# Editing a minibinder against the hydrogenase maturation factor HypA

The starting design is a 73-residue minibinder that lays a strand and a helix against HypA from Bacteroidota. All structures and binding effects described here are computed by a model, and none is measured in the laboratory.

Target: MHELSIAISIVDTAIKQATLASATRVSEVELDIGTHSGIEYESLEFALGVAAKDTMLEETLFRINRVEPVAECPACEHLYTPEGMFSYCPKCKEQGIRLIQGTELQIKSLLVEQNE

Starting design: GKKIRINIDRIIEFKKNDDGTVDVLVDVTITVESEDGETEIPETMYFTFDYDPDTESYIDIYFKAMLEILKEL

In silico complex, binder last:
């Protein structure tokens, strides 16, 4: 299960690194996930809740930002939103697609609390 | 206690090297919130980590980078 493996890795890494940094709580994790990343958002969100249960991350708010695709035409450099698998440039009708965003799988921000 | 937010403003470089490591160059903003107010600290940070694609994802590498900064606080 792809999403569960990712969720376990996120939670395990966050616990380990937060402990090494002497943080008492991780309150928010914000992720940028592109619509063309191959990740099912609802599955990842559920898996994060499962992975975080009974850990120091149990009450962590996981925010998943969906990043919409943007393509650049390789011929005329026009930026456009691709529609479907066989998109072509709406300006010059050239076939071919280069995504400049929409495949993201990354952390955007982390919020932690430390003891006084 | 205090609250610390680490935000990746821009990923400048994420490069896999031939030796199995990855180089990460990022612009980050560290926000430290205390009783007296907020301090924002912008930084450009460079890291090199071992990367095992069988057990790690890109998110794990970004987590390591962000939390390495936290150790210094």
């Amino acid at each position: 299960m792809h999403e569960l493996s990712i969720a376990i890795s996120i939670v395990d890494t966050a616990i380990k690194q937060a402990t090494l940094a002497s943080a008492t709580r991780v309150s928010e994790v914000e992720l940028d996930i592109g619509t063309h990343s191959g990740i099912e958002y609802e599955s990842l969100e559920f898996a994060l809740g499962v992975a975080a249960k009974d850990t120091m991350l149990e009450e962590t708010l996981f925010r998943i930002n969906r990043v919409e695709p943007v393509a650049e035409c390789p011929a005329c450099e026009h930026l456009y939103t691709p529609e479907g698998m066989f998109s072509y440039c709406p300006k010059c009708k050239e076939q071919g697609i280069r995504l400049i965003q929409g495949t993201e799988l990354q952390i955007k921000s982390l919020l932690v609390e430390q003891n006084e | 206690g205090k609250k610390i937010r680490i935000n990746i403003d821009r990923i400048i470089e994420f490069k896999k090297n031939d030796d199995g490591t990855v180089d990460v160059l990022v612009d980050v903003t560290i926000t430290v919130e205390s009783e007296d107010g907020e301090t924002e600290i912008p930084e450009t940070m460079y890291f090199t980590f071992d990367y095992d694609p069988d057990t790690e994802s890109y998110i794990d590498i970004y987590f390591k980078a962000m939390l390495e900064i936290l150790k210094e606080l």

The binder's first strand pairs with a target strand: binder K2, I4, I6 and I8 form backbone hydrogen bonds with target Q114, V112, L110 and K108, respectively. Binder R5 adds a salt bridge to target E28. The binder's helix, from I59 to K71, covers a largely nonpolar surface between that target strand and the target helix running through S9 to A21.

## Trial 1

The edit is I to V at position 6, where the binder's backbone bonds to target L110. The variant is expected to be a much weaker binder.

The model cannot place it reliably. Valine offers the same backbone, so the lost methyl group may matter for side-chain packing.

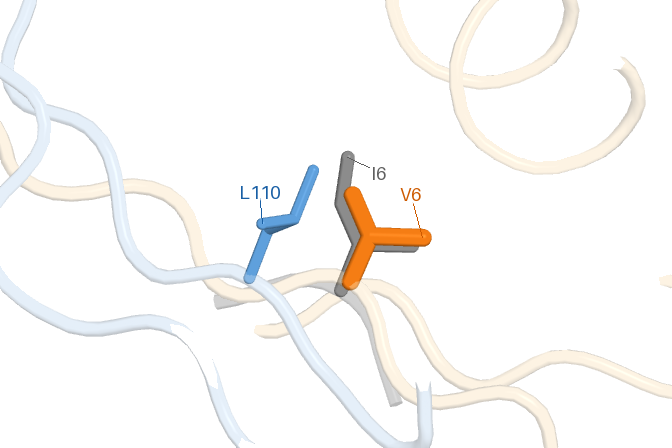
I to V at position 6 beside target L110, with the old side chain gray, the new one orange and target residues blue. Each close-up shows one of several predicted models, with close polar atoms joined by dashes; the discussion ignores those that don't recur across predictions.

## Trial 2

The edits are I to M at position 6, D to W at 9 and Y to A at 62. Binder I6 pairs with target L110, D9 grazes target K108, and Y62 rests on target Q106 and I107. The combination is predicted to be very harmful.

No dependable placement emerges. Altered strand packing, added bulk or the missing ring could each be responsible.

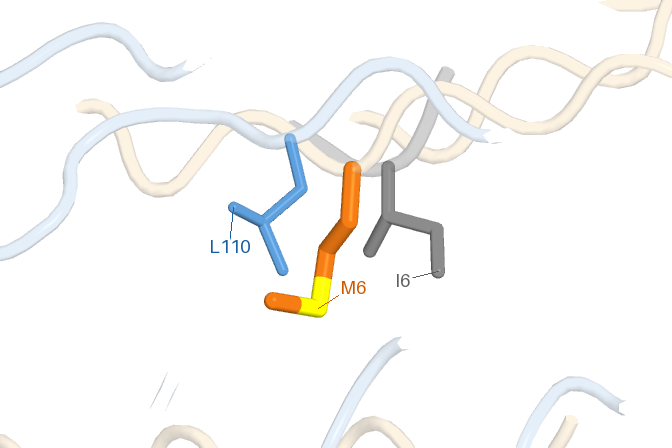
I to M at position 6, with target L110.

## Trial 3

The edit is L to F at position 67, a binder helix residue touching target Q17 and L110. This design is expected to be a much stronger binder and becomes the running best.

F67 keeps those neighbors and reaches target A18, A21 and V112. The small alanines probably leave a hollow between the target's helix and strand that a ring fills better than leucine.

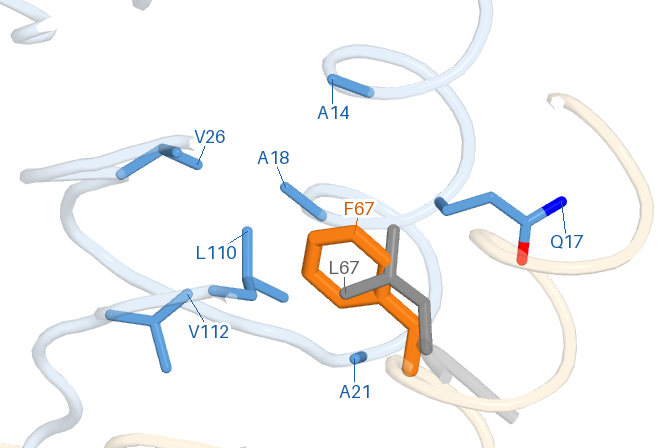
L to F at position 67, among target Q17, A18, A21, L110 and V112.

## Trial 4

The edits are R to H at position 5, I to F at 59 and F to M at 67. Binder R5 bridges to target E28, I59 touches target I10 and Q106, and F67 occupies the hollow. A much weaker binder is expected.

H5 trades the salt bridge for a hydrogen bond to target S109, and M67 loses target V112. F59 additionally reaches target L31, L105 and I107, so wider contact at one position does not guarantee a better design.

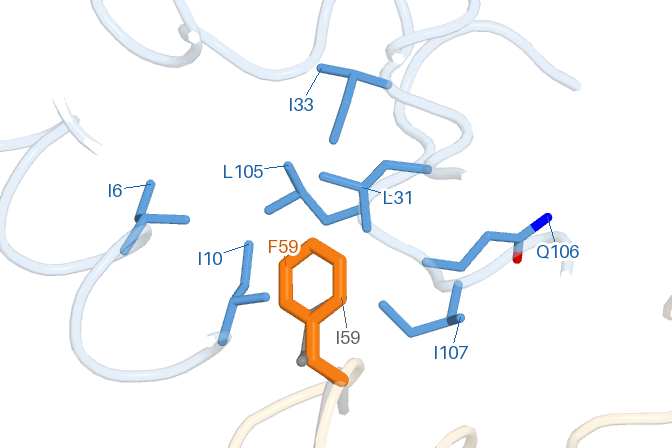
I to F at position 59, with target I10, L31, L105, Q106 and I107.

## Trial 5

The edits are K to L at position 3, D to K at 60 and F to M at 67. Binder K3 lies against target E113, D60 hydrogen-bonds to target T13, and F67 spans helix and strand. Together they are predicted to be very harmful.

L3 still meets target E113 but has no complementary charge, and K60 loses the hydrogen bond. M67 touches only target Q17 and L20, apparently leaving the hollow unfilled.

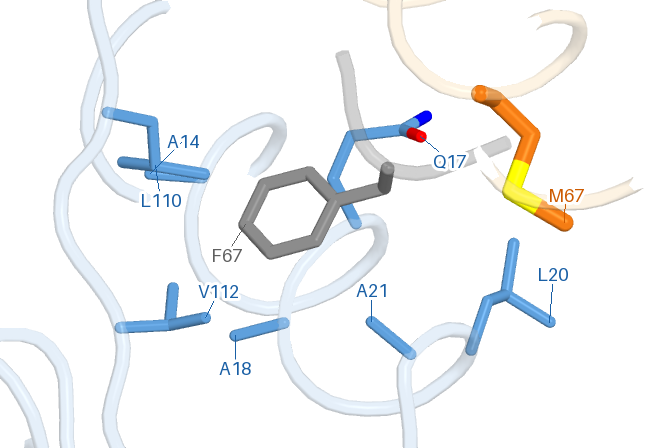
F to M at position 67, with target Q17, A18, L20, A21, L110 and V112.

## Trial 6

The edit is I to V at position 6, the backbone partner of target L110, now with binder F67 present. It is predicted to be harmful.

V6 retains the backbone bond, so the contacts do not explain the decline. Isoleucine may better support the binder's own core.

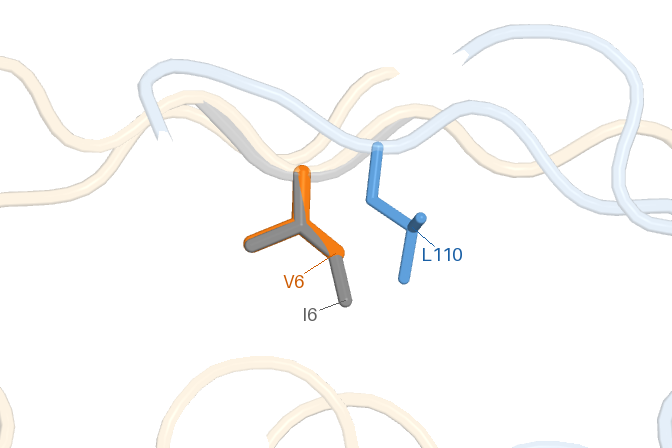
I to V at position 6, next to target L110.

## Trial 7

The edit is K to R at position 2, whose backbone pairs with target Q114. The exchange is predicted to be harmless but is not kept.

R2 adds another hydrogen bond to target Q114. Near the strand's end, such a bond may gain little over bonding to water.

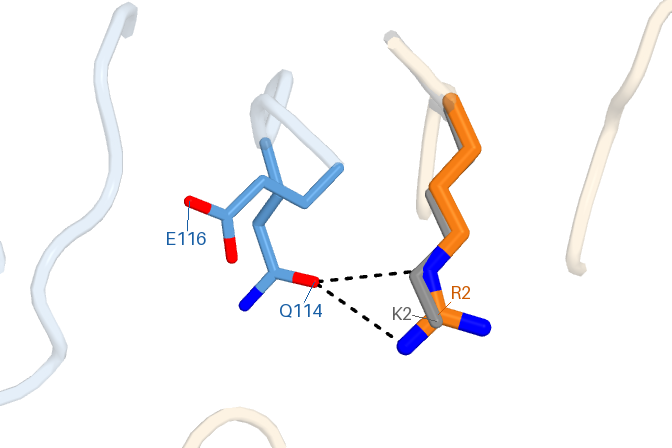
K to R at position 2, with target Q114 and E116.

## Trial 8

The edits are F to I at position 67, L to Y at 70 and K to S at 71. Besides F67 in the hollow, binder L70 touches target A21 and V112, and K71 touches target L20 and A21. The result is expected to be a much weaker binder.

Its placement is uncertain. Isoleucine lacks the ring's reach and serine is short, which may loosen this end of the binder's helix.

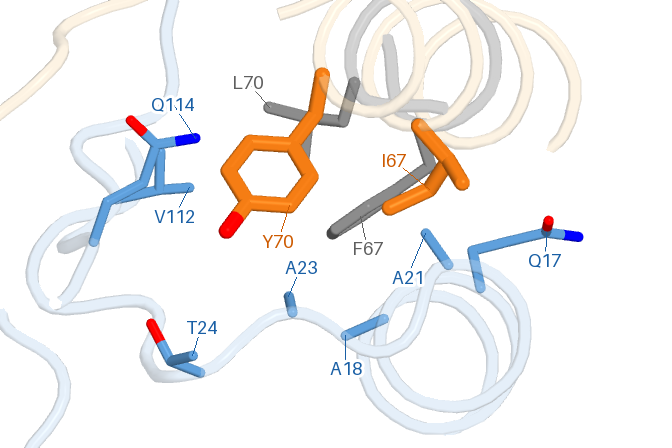
F to I at position 67 and L to Y at 70, near target Q17, A18, A21 and V112.

## Trial 9

The edits are R to K at position 5, I to P at 6 and K to Y at 64. Binder R5 bridges to target E28, I6 pairs with target L110, and K64 brushes target Q17. This set is predicted to be very harmful.

The model finds no convincing complex. Proline lacks the amide hydrogen used in strand pairing, making it a plausible, though not isolated, cause.

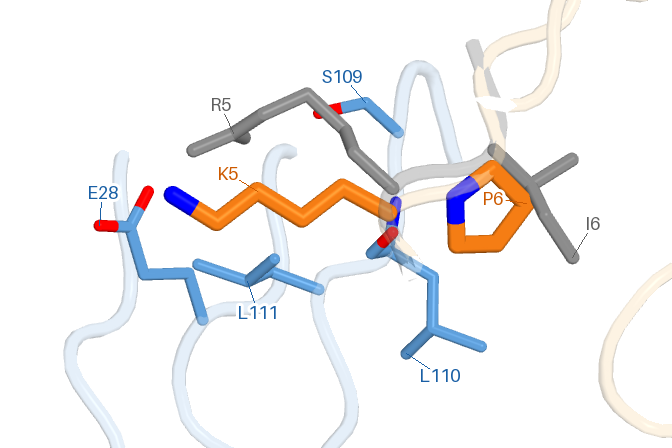
R to K at position 5 and I to P at 6, laid onto the earlier design's pose, with target E28, S109, L110 and L111.

## Trial 10

The edit is N to T at position 7, which rests against target S109. Predicted binding is essentially unchanged, and the running best stands.

T7 also touches target K108. Threonine generally suits strands, but the extra contact appears to add little.

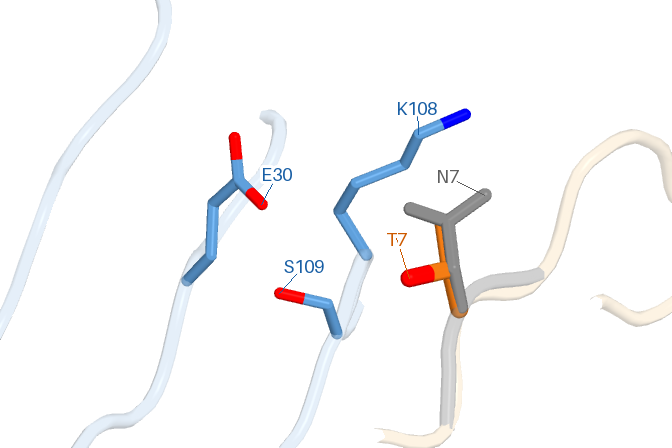
N to T at position 7, with target K108 and S109.

## Trial 11

The edits are K to G at position 3, I to Y at 59 and F to Y at 67. Binder K3 meets target E113, I59 meets target I10 and Q106, and F67 sits in the hollow. The variant is expected to be a far weaker binder.

It cannot be positioned with confidence. Glycine may loosen the strand, while either tyrosine could bury a hydroxyl without a partner.

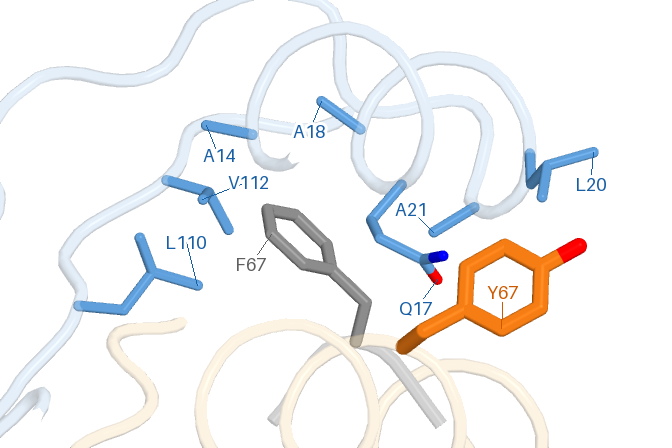
F to Y at position 67, laid onto the earlier design's pose, with target Q17, A18, A21, L110 and V112.

## Trial 12

The edits are I to L at position 4, F to I at 67 and L to Y at 70. Binder I4 pairs with target V112, which F67 and L70 also touch. The prediction is that they are very harmful together.

Again no trustworthy arrangement appears. The two helix edits are shared with trial 8, casting suspicion on them without separating their effects.

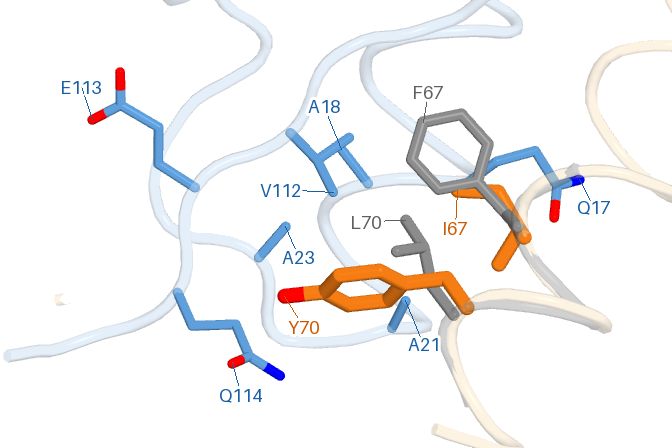
F to I at position 67 and L to Y at 70, with target A18, A21, V112 and Q114.

## Trial 13

The edits are I to M at position 4, I to A at 59 and D to E at 60. Binder I4 pairs with target V112, I59 covers target I10 and Q106, and D60 bonds to target T13. This design is expected to be a much weaker binder.

M4 keeps its pairing and touches target Q114. E60 swaps the bond to target T13 for a salt bridge to target K16 and a hydrogen bond to target Q17. A59 touches only target I107, and binder K71 leaves target L20. The new polar links may not repay the lost nonpolar packing.

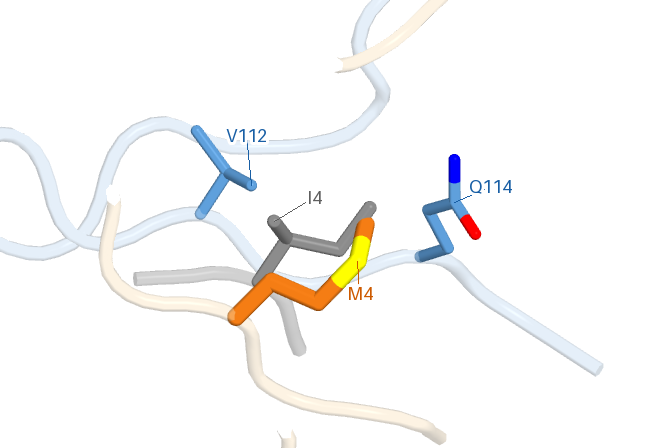
I to M at position 4, with target V112 and Q114.

## Trial 14

The edits are G to N at position 1, N to T at 7 and Y to L at 62. Binder G1 skims target Q114 to E116, N7 touches target S109, and Y62 touches target Q106 and I107. The set is predicted to be helpful, and all three enter the running best.

N1 remains peripheral, T7 adds target K108, and L62 keeps the tyrosine's partners. Binder Y58 now hydrogen-bonds to target Q106, and binder K64 settles against target Q17. Leucine may let the helix seat better, but no edit can be credited individually.

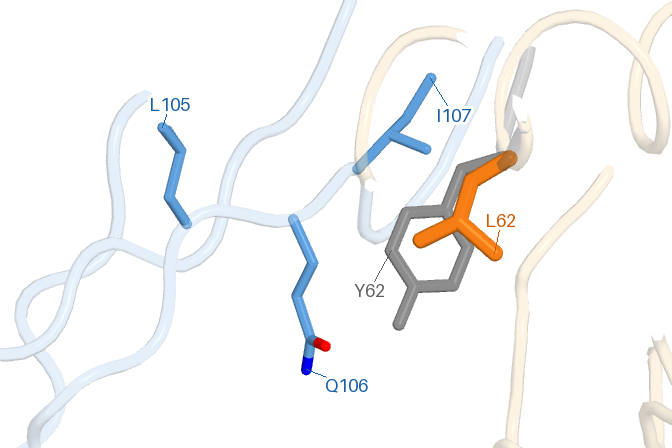
Y to L at position 62, with target L105, Q106 and I107.

## Trial 15

The edits are N to F at position 1, I to V at 59 and F to Y at 63. Binder N1 grazes the target's tail, I59 contacts target I10 and L105 to I107, and F63 contacts target I10, T13, A14 and I107. A far weaker binder is expected.

F1 rests on target N115, V59 retains only target L105, and binder K64 loses target Q17. Y63 bonds to the backbone of target I10, but burying its hydroxyl may cost more than that bond returns.

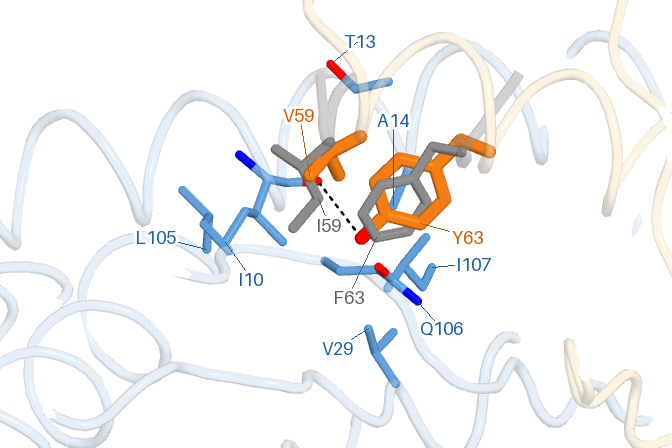
F to Y at position 63 and I to V at 59, with target I10, T13, A14, L105 and I107.

## Trial 16

The edits are I to V at position 59, F to L at 63 and L to Y at 70. Binder I59 and F63 both cover target I10 and I107, while L70 touches target V112 and Q114. The combination is predicted to be harmless, leaving the running best in place.

V59 loses target I107, L63 loses target I10 and A14, and Y70 gains target A21 and A23. Gains may offset losses. V59 and Y70 are tolerated here, which suggests that the edits accompanying them contributed to the earlier declines.

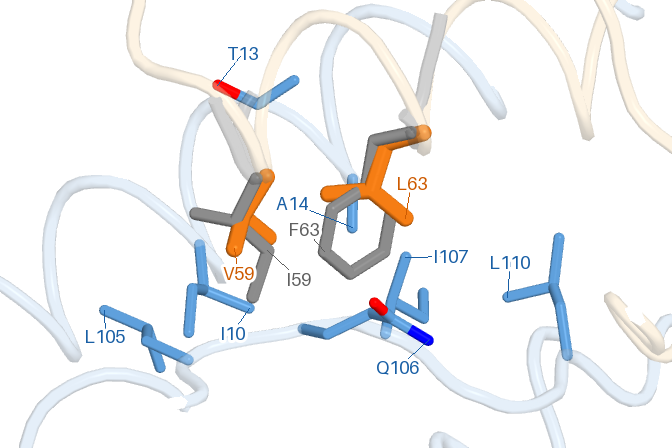
F to L at position 63 and I to V at 59, with target I10, T13, L105, Q106 and I107.

## Trial 17

The edit is K to R at position 2, which now touches target E116 besides pairing with target Q114. No real change in binding is expected, and the edit is not retained.

R2 gains a hydrogen bond to target Q114 but loses target E116, consistent with a permissive position.

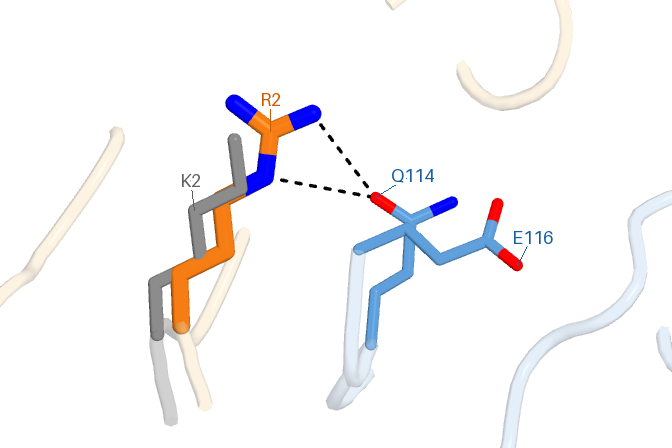
K to R at position 2, beside target Q114 and E116.

## Trial 18

The edits are K to R at position 2, F to L at 63 and K to R at 64. Binder K2 meets target Q114 and E116, F63 covers target I10, T13, A14 and I107, and K64 touches target Q17. The variant is expected to be a stronger binder and becomes the running best.

R2 adds its hydrogen bond while keeping target E116, L63 gives up only target A14, and R64 stays against target Q17. Since R2 alone makes little difference, the helix edits or the combination probably matter, though the contacts do not show how.

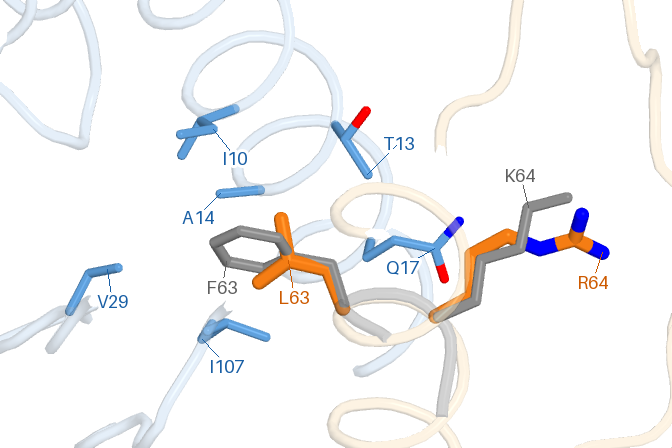
F to L at position 63 and K to R at 64, with target I10, T13, Q17 and I107.

## What the target wants

The best design overall comes from trial 18 and is expected to be a much stronger binder than the start. It carries N1, R2, T7, L62, L63, R64 and F67.

Final design: NRKIRITIDRIIEFKKNDDGTVDVLVDVTITVESEDGETEIPETMYFTFDYDPDTESYIDILLRAMFEILKEL

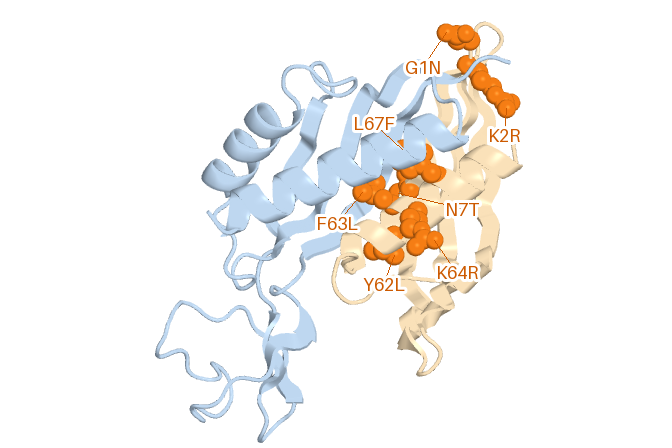
The final complex, with the target pale blue, the binder pale orange and side chains that differ from the start as orange spheres.

The predictions favor a binder strand paired with target K108 to Q114 through positions 2, 4, 6 and 8. Isoleucine is preferred at 6, and the best design retains R5 opposite target E28. Positions 2 and 7 accept conservative polar substitutions.

On the binder's helix, the clearest preference is phenylalanine at 67, between target Q17, A18, L110 and V112. The favored design also has medium-sized nonpolar side chains at 59, 62 and 63 around target I10 and I107, and aspartate at 60 bonding to target S9 and T13.

The predictions argue against valine at 6. More tentatively, because these come from combined edits, they disfavor proline or glycine in the strand, replacing F67 or D60, tyrosine at 63, and either alanine or an aromatic ring at 59.